# Side-chain swaps in a minibinder against a DUF4258 protein

The target is a bacterial DUF4258 domain-containing protein.

Target sequence: MKKRCWPMPEITPKIIFSRHARRRMKLYQISEEHIKTLLTEGHQENYSQCRFTYTKDMPGFKYPLKVIVQKEEDTCTIITAYPLKRREMKHEGVI

Starting binder sequence: SKKEKRDELIRLAIEFALEFLEDNPNISEDSLIELVIIILKDYDDDVEEFKPEIIREVRKAIRKQ

In silico complex, binder last:
């Protein structure tokens, strides 16, 4: 059977944080609650098979946050997370 | 200089790739390279200019494992 990508816009039942993601979250002071908000309210983009990014301006951060995830049938693995310093600010044009 | 920027981006790309590969040994080479490029582009637009060189060196580093 082919592995199915999870097309749902909502948080998957099981969120798994990779070791790499936890290191980046600690580095940038990104909490699990911030990740959950990104997954529920962020702007979603699909960039590869079963891989998505979520982006959102978050209270307490100077730049928008982005999380990169891989969605399987019943899991959502957090690959990494970080602030978007240049690209999102430039696209808004006012600054 | 351009050469210094390119070398730094290559170093960062390899560092991330090998760190991620250690945590995720079953990831395909192409998927790992794609991930590296997506992340680096968010920090530095110059990645596009050096993309072929970055990919070549990351692939070489992965294959030495």
């Amino acid at each position: 059977m082919k592995k199915r990508c999870w097309p749902m816009p909502e948080i998957t039942p099981k969120i798994i944080f990779s070791r790499h993601a936890r290191r980046r979250m600690k580095l940038y002071q990104i909490s699990e609650e911030h990740i959950k908000t990104l997954l529920t309210e962020g702007h979603q983009e699909n960039y590869s098979q079963c891989r998505f990014t979520y982006t959102k301006d978050m209270p307490g951060f100077k730049y928008p946050l982005k999380v990169i995830v891989q969605k399987e049938e019943d899991t959502c693995t957090i690959i990494t997370a970080y602030p978007l310093k240049r690209r999102e600010m430039k696209h808004e044009g006012v600054i | 200089s351009k050469k210094e920027k390119r070398d730094e981006l290559i170093r960062l790309a390899i560092e991330f790739a090998l760190e991620f590969l250690e945590d995720n040994p079953n990831i395909s080479e192409d998927s790992l390279i794609e991930l590296v490029i997506i992340i680096l582009k968010d920090y530095d637009d110059d990645v596009e200019e050096f993309k072929p060189e970055i990919i070549r060196e990351v692939r070489k580093a992965i294959r030495k494992q």

All structures and binding outcomes here are computed predictions, and none is measured in the laboratory.

## The two helices

Q: In step 1, what does F16M/D42N do to the starting design?

A: Predicted affinity decreases sharply. Originally, binder F16 in helix 1 rests against target H20. Binder D42 in helix 2 forms a salt bridge with target K66, hydrogen-bonds to Y82 and touches L84. The variant cannot be placed reliably on the target. Losing the charge that pairs with K66 is a plausible cause, but the ring at position 16 disappears too.

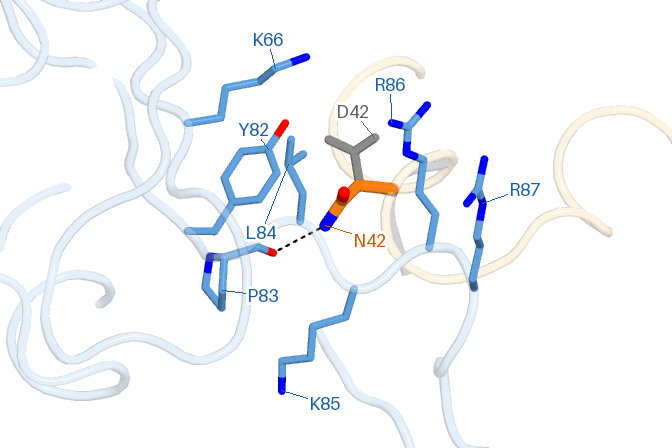
Close-up of D42N near target K66, Y82 and L84, with the old side chain gray, the new one orange and target residues blue. Each close-up shows one of several predicted models, with close polar atoms joined by dashes; the text counts only contacts that most of the models share.

Q: Step 2 tries D23F/Y43L on the starting design. How does it fare?

A: Predicted binding is reduced. Binder D23 in helix 1 pairs with target R19 and R23, while binder Y43 in helix 2 lies against target Y82. Phenylalanine cannot form those salt bridges, and leucine offers less surface than tyrosine. Either could matter, but the modelled complex is too uncertain to tell.

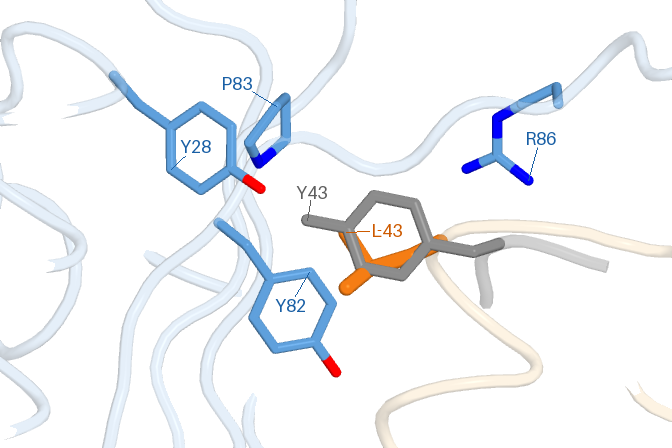
The Y43L swap, with target Y28, Y82, P83 and R86.

Q: What follows from F16H/E34Y in step 3?

A: Predicted affinity decreases, so the starting design stays. Binder E34 in helix 2 touches target Y47 and hydrogen-bonds to S48. Tyrosine replaces that acid with a bulky neutral ring, while histidine makes binder position 16, beside target H20, more polar. With no dependable arrangement for the variant, neither swap can be singled out.

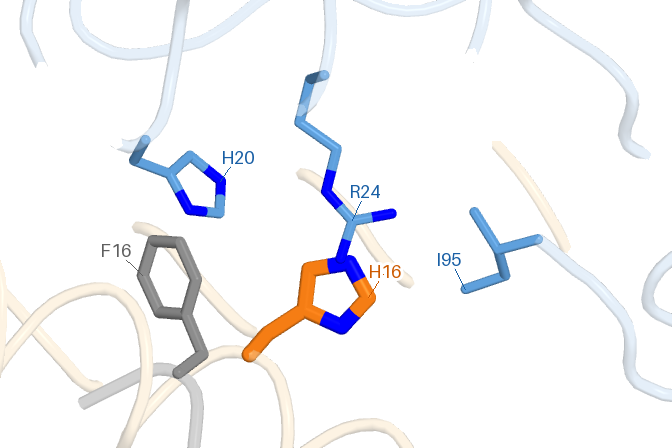
The F16H swap, with target H20, R24 and I95.

## The loop and helix 2 against the target's strands

Q: Step 4 makes N24F, in the binder loop after helix 1. What is the effect?

A: Predicted binding is improved, and N24F is carried forward. The asparagine has no lasting contact with the target, whereas phenylalanine reaches target S18, T77 and I79. Binder E19 also gains contact with target H20. The ring probably helps by covering the nonpolar surface offered by I79 and the methyl group of T77.

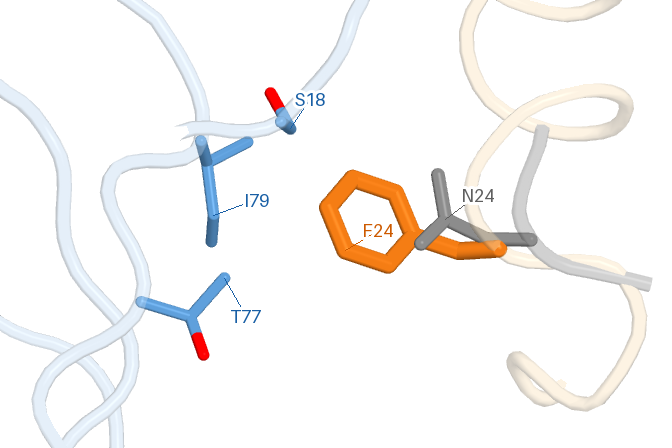
The N24F swap, with target S18, T77 and I79.

Q: How does L35M, in helix 2, compare with the best design so far in step 5?

A: Predicted affinity falls steeply. Binder L35 sits against target I68 and I79; methionine keeps I79 but exchanges I68 for R51. Elsewhere, target H20 gains contact with binder F16 and loses packing with binder E19. Branched leucine seems to fit the isoleucines better than a flexible, unbranched chain, although both are hydrophobic.

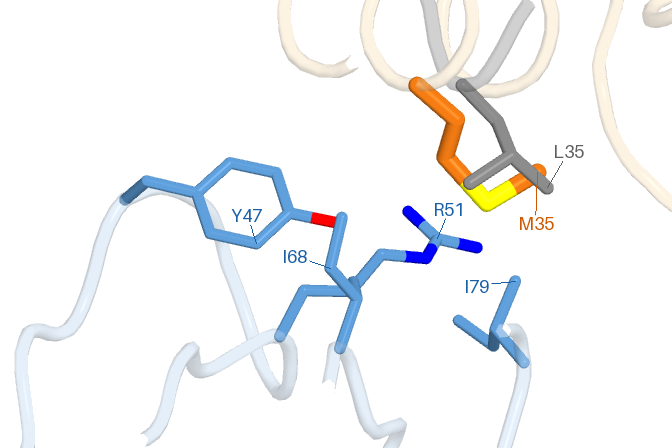
The L35M swap, with target R51, I68 and I79.

Q: Step 6 changes two binder loop residues, F24M/D44Y. What happens?

A: Predicted binding is greatly reduced. Binder M24 still meets target I79 but gives up S18 and T77. Binder D44 has no regular partner, and tyrosine there only grazes target M89. The shrunken contact at position 24 is the likelier cause, though this pair does not isolate it.

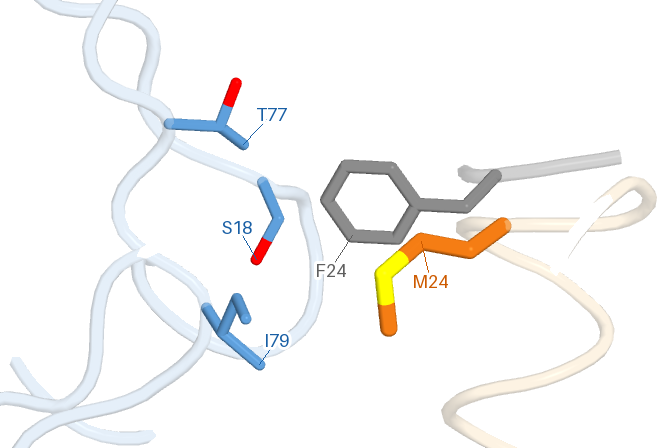
The F24M swap, with target S18, T77 and I79.

Q: What does E19D/L35Y, one swap in each helix, do in step 7?

A: There is a large decrease in predicted affinity. The shorter binder D19 keeps salt bridges to target R23 and R24 but loses the hydrogen bond and packing with H20. Binder Y35 retains target I68 and I79 and adds hydrogen bonds to R51 and Q70, and other helix 2 residues gain contacts as well. These gains do not explain the result. Losing H20 or fitting a large polar ring into leucine's place may outweigh them.

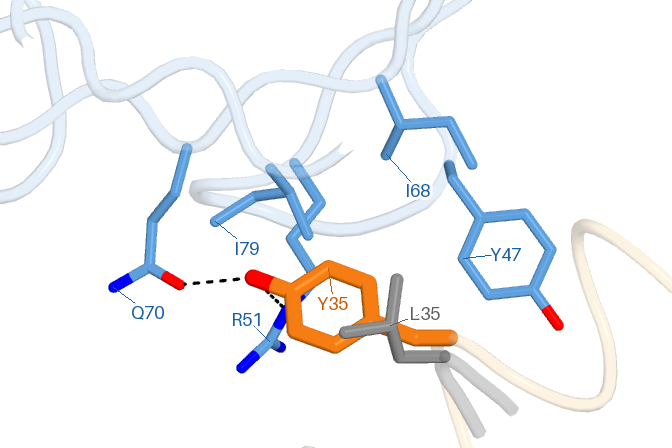
The L35Y swap, with target R51, I68, Q70 and I79.

Q: Step 8 combines F16H/I38M. Which way does the prediction go?

A: Predicted affinity increases, and both swaps join N24F in the best design so far. Binder F16, which by now leans on target R24, becomes a histidine that hydrogen-bonds to it. In helix 2, binder I38 touches only target Y47, while the longer methionine also reaches T53 and I68. Either swap could supply the gain. F16H also appears in step 3, a reminder that a pair's outcome does not settle the value of each member.

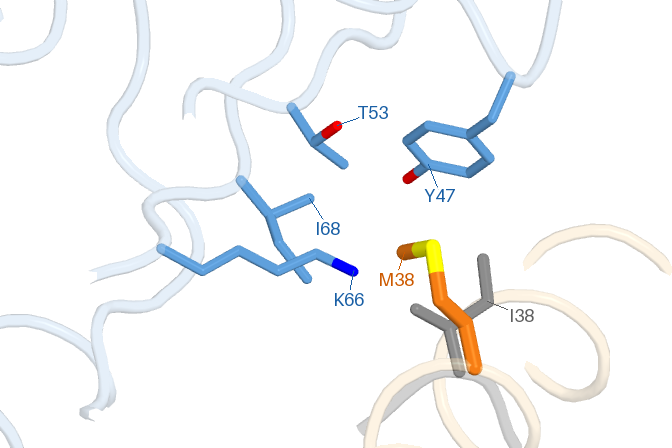
The I38M swap, with target Y47, T53 and I68.

## The outer ends of the helices

Q: In step 9, what comes of L12I in helix 1?

A: Predicted binding is essentially unchanged, and the swap is not kept. Leucine and isoleucine both touch target I95, as suits their similar size and character. Binder I39 and Y43 gain contacts with target R86, while binder H16 loses its hydrogen bond to target R24. These shifts may offset each other.

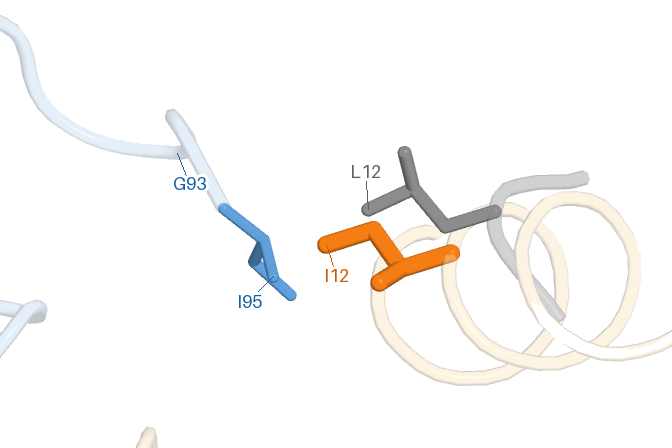
The L12I swap, with target G93 and I95.

Q: Step 10 makes D42Y, near the end of helix 2. What is the result?

A: Predicted affinity drops heavily, and the binder's position becomes uncertain. Tyrosine cannot reproduce the aspartate's salt bridge to target K66, and it needs much more room beside target Y82 and L84. Because this swap comes alone, it shows that position 42 matters, probably through charge, size or both.

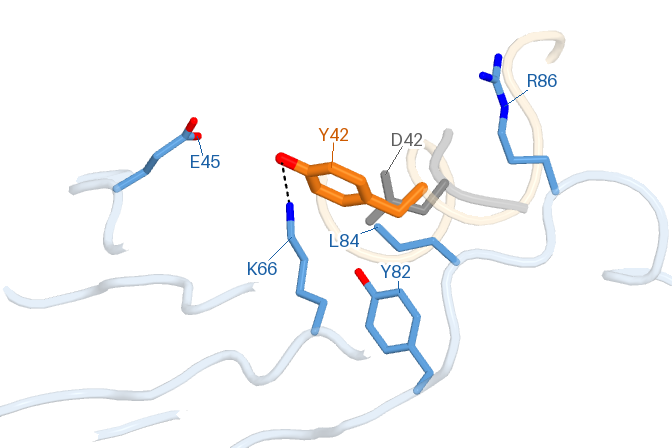
The D42Y swap, with target E45, K66, Y82 and L84.

Q: How does K41A/D42Y fare in step 11?

A: Predicted binding is again far below that of the best design so far, with no trustworthy placement. Binder K41 in helix 2 has no persistent target contact, and trimming it to alanine does not make up for replacing the neighbouring aspartate.

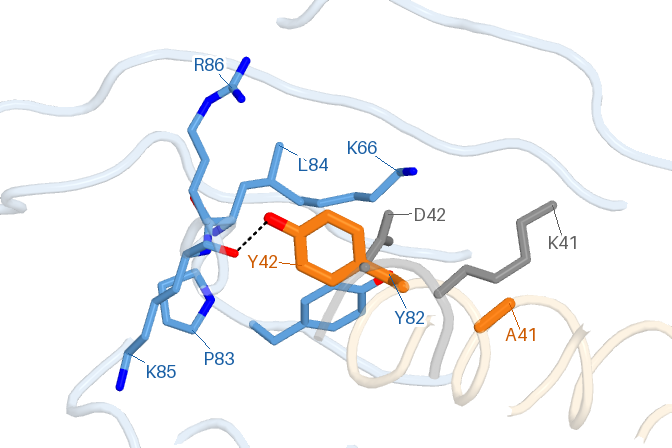
The K41A/D42Y swaps, with target K66, Y82 and L84.

## Around the target's S18 to R23 segment

Q: Step 12 adds a hydroxyl to the loop's ring with F24Y. What does that do?

A: Predicted affinity decreases markedly. Binder Y24 keeps target I79 and hydrogen-bonds to S18, but loses phenylalanine's close fit against S18 and T77. The hydroxyl may displace the ring or be costly to remove from water, and the new hydrogen bond apparently does not repay that.

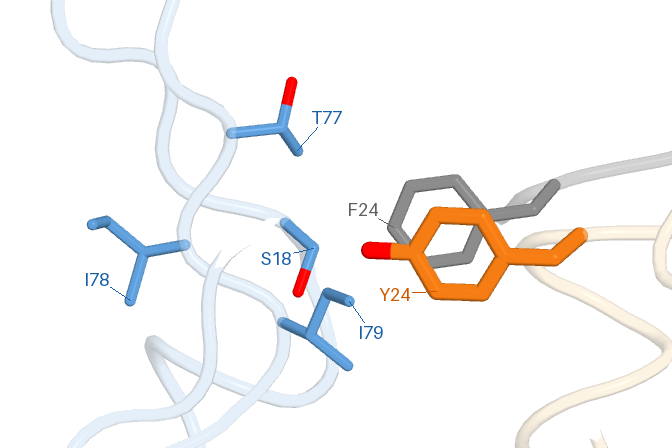
The F24Y swap, with target S18, T77 and I79.

Q: What is the effect of E19F, in helix 1, in step 13?

A: Predicted binding stays about level, so binder E19 remains. Glutamate hydrogen-bonds to target H20 and forms a salt bridge with R23. Phenylalanine instead lies along target R19, H20 and R23, with a backbone hydrogen bond to R19. Binder D23 also gains a hydrogen bond to the backbone of target R19. Arginine and histidine offer flat surfaces as well as polar groups, so packing may substitute for charge pairing here.

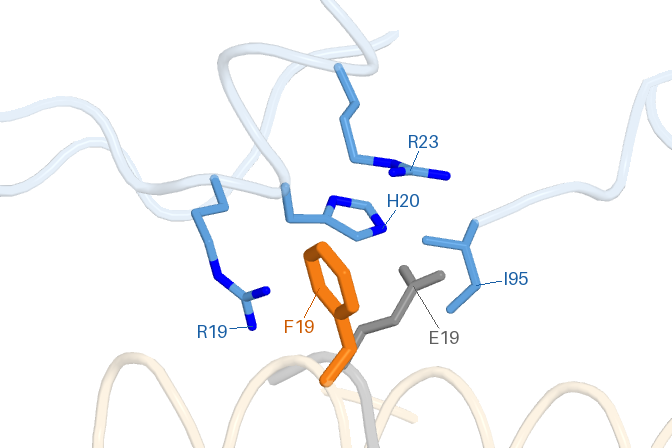
The E19F swap, with target R19, H20 and R23.

Q: Step 14 tries F24T in the loop. How does it compare?

A: Predicted binding is strongly reduced, and no reliable complex emerges. Small, polar threonine is probably unable to span target S18, T77 and I79 as phenylalanine does, though there are no dependable new contacts to confirm this.

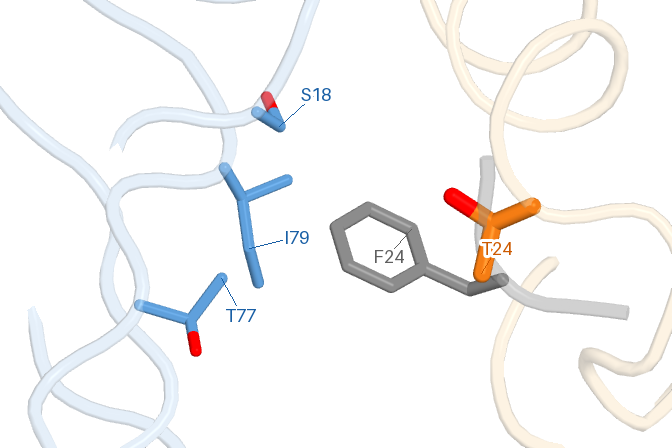
The F24T swap, with target S18, T77 and I79.

## Around the target's Y82

Q: In step 15, what does I27Y/D42W do?

A: Predicted affinity decreases by a wide margin, leaving the binding geometry unresolved. Binder I27, in the loop, only brushes target R51, whereas binder D42 engages target K66, Y82 and L84. Bulky, uncharged tryptophan is the likelier cause given the other swaps at position 42, but I27Y may contribute.

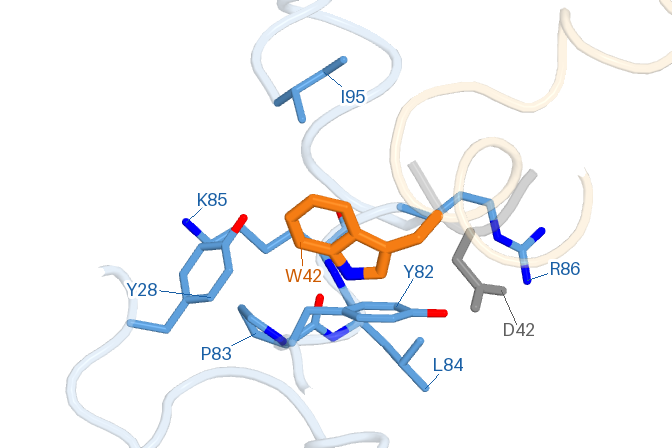
The D42W swap, with the variant laid onto the earlier design's pose beside target Y82, L84 and K85.

Q: Step 16 makes Y43Q at the end of helix 2. What happens?

A: Predicted binding is improved, and the swap is kept. In the best design so far, binder Y43 hydrogen-bonds to target Y28 and touches I95. Glutamine keeps the Y28 bond, leaves I95, settles against target Y82 and K85, and hydrogen-bonds to the P83 backbone. Its slim amide can both donate and accept hydrogen bonds, which may suit this site. Changes elsewhere could also count: binder H16, E22 and D23 gain polar contacts with target H20, R23 and R19 respectively, while binder E34 loses target S48 and binder I39 loses target I68.

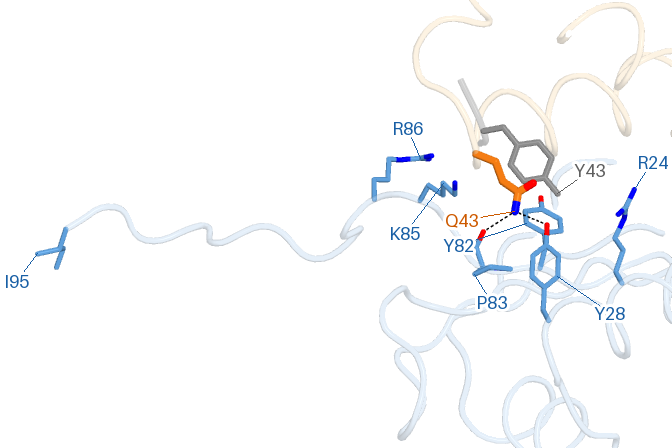
The Y43Q swap, with target Y28, Y82, P83 and K85.

## The whole interface

The best design overall carries F16H/N24F/I38M/Y43Q. Its predicted binding is greatly improved over the start, and its interface is modelled with confidence.

Final binder sequence: SKKEKRDELIRLAIEHALEFLEDFPNISEDSLIELVIMILKDQDDDVEEFKPEIIREVRKAIRKQ

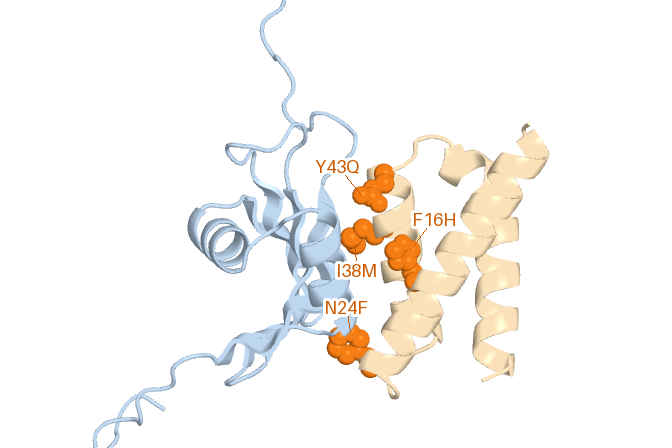
The final complex, with the target pale blue, the binder pale orange and the side chains that differ from the start as orange spheres.

The predictions favor nonpolar side chains over the target's strands: phenylalanine at binder position 24 against target S18, T77 and I79, and leucine at 35 against I68 and I79. Binder F20 and I39 extend this surface but are untested. Methionine at 38 and histidine at 16 are favored as a pair.

Around that patch, the predictions favor polar partners: aspartate at binder position 42 for target K66 and Y82, and glutamine at 43 for target Y28 and the P83 backbone. Acids in helix 1 complement target R19 and R23, although binder position 19 also accepts phenylalanine.

The swaps to avoid are those that replace binder D42 with a neutral or bulky residue, or that disturb F24 or L35. Even close relatives, tyrosine at 24 and methionine at 35, sharply reduce predicted affinity, and added hydrogen bonds do not appear to compensate for a poorer fit.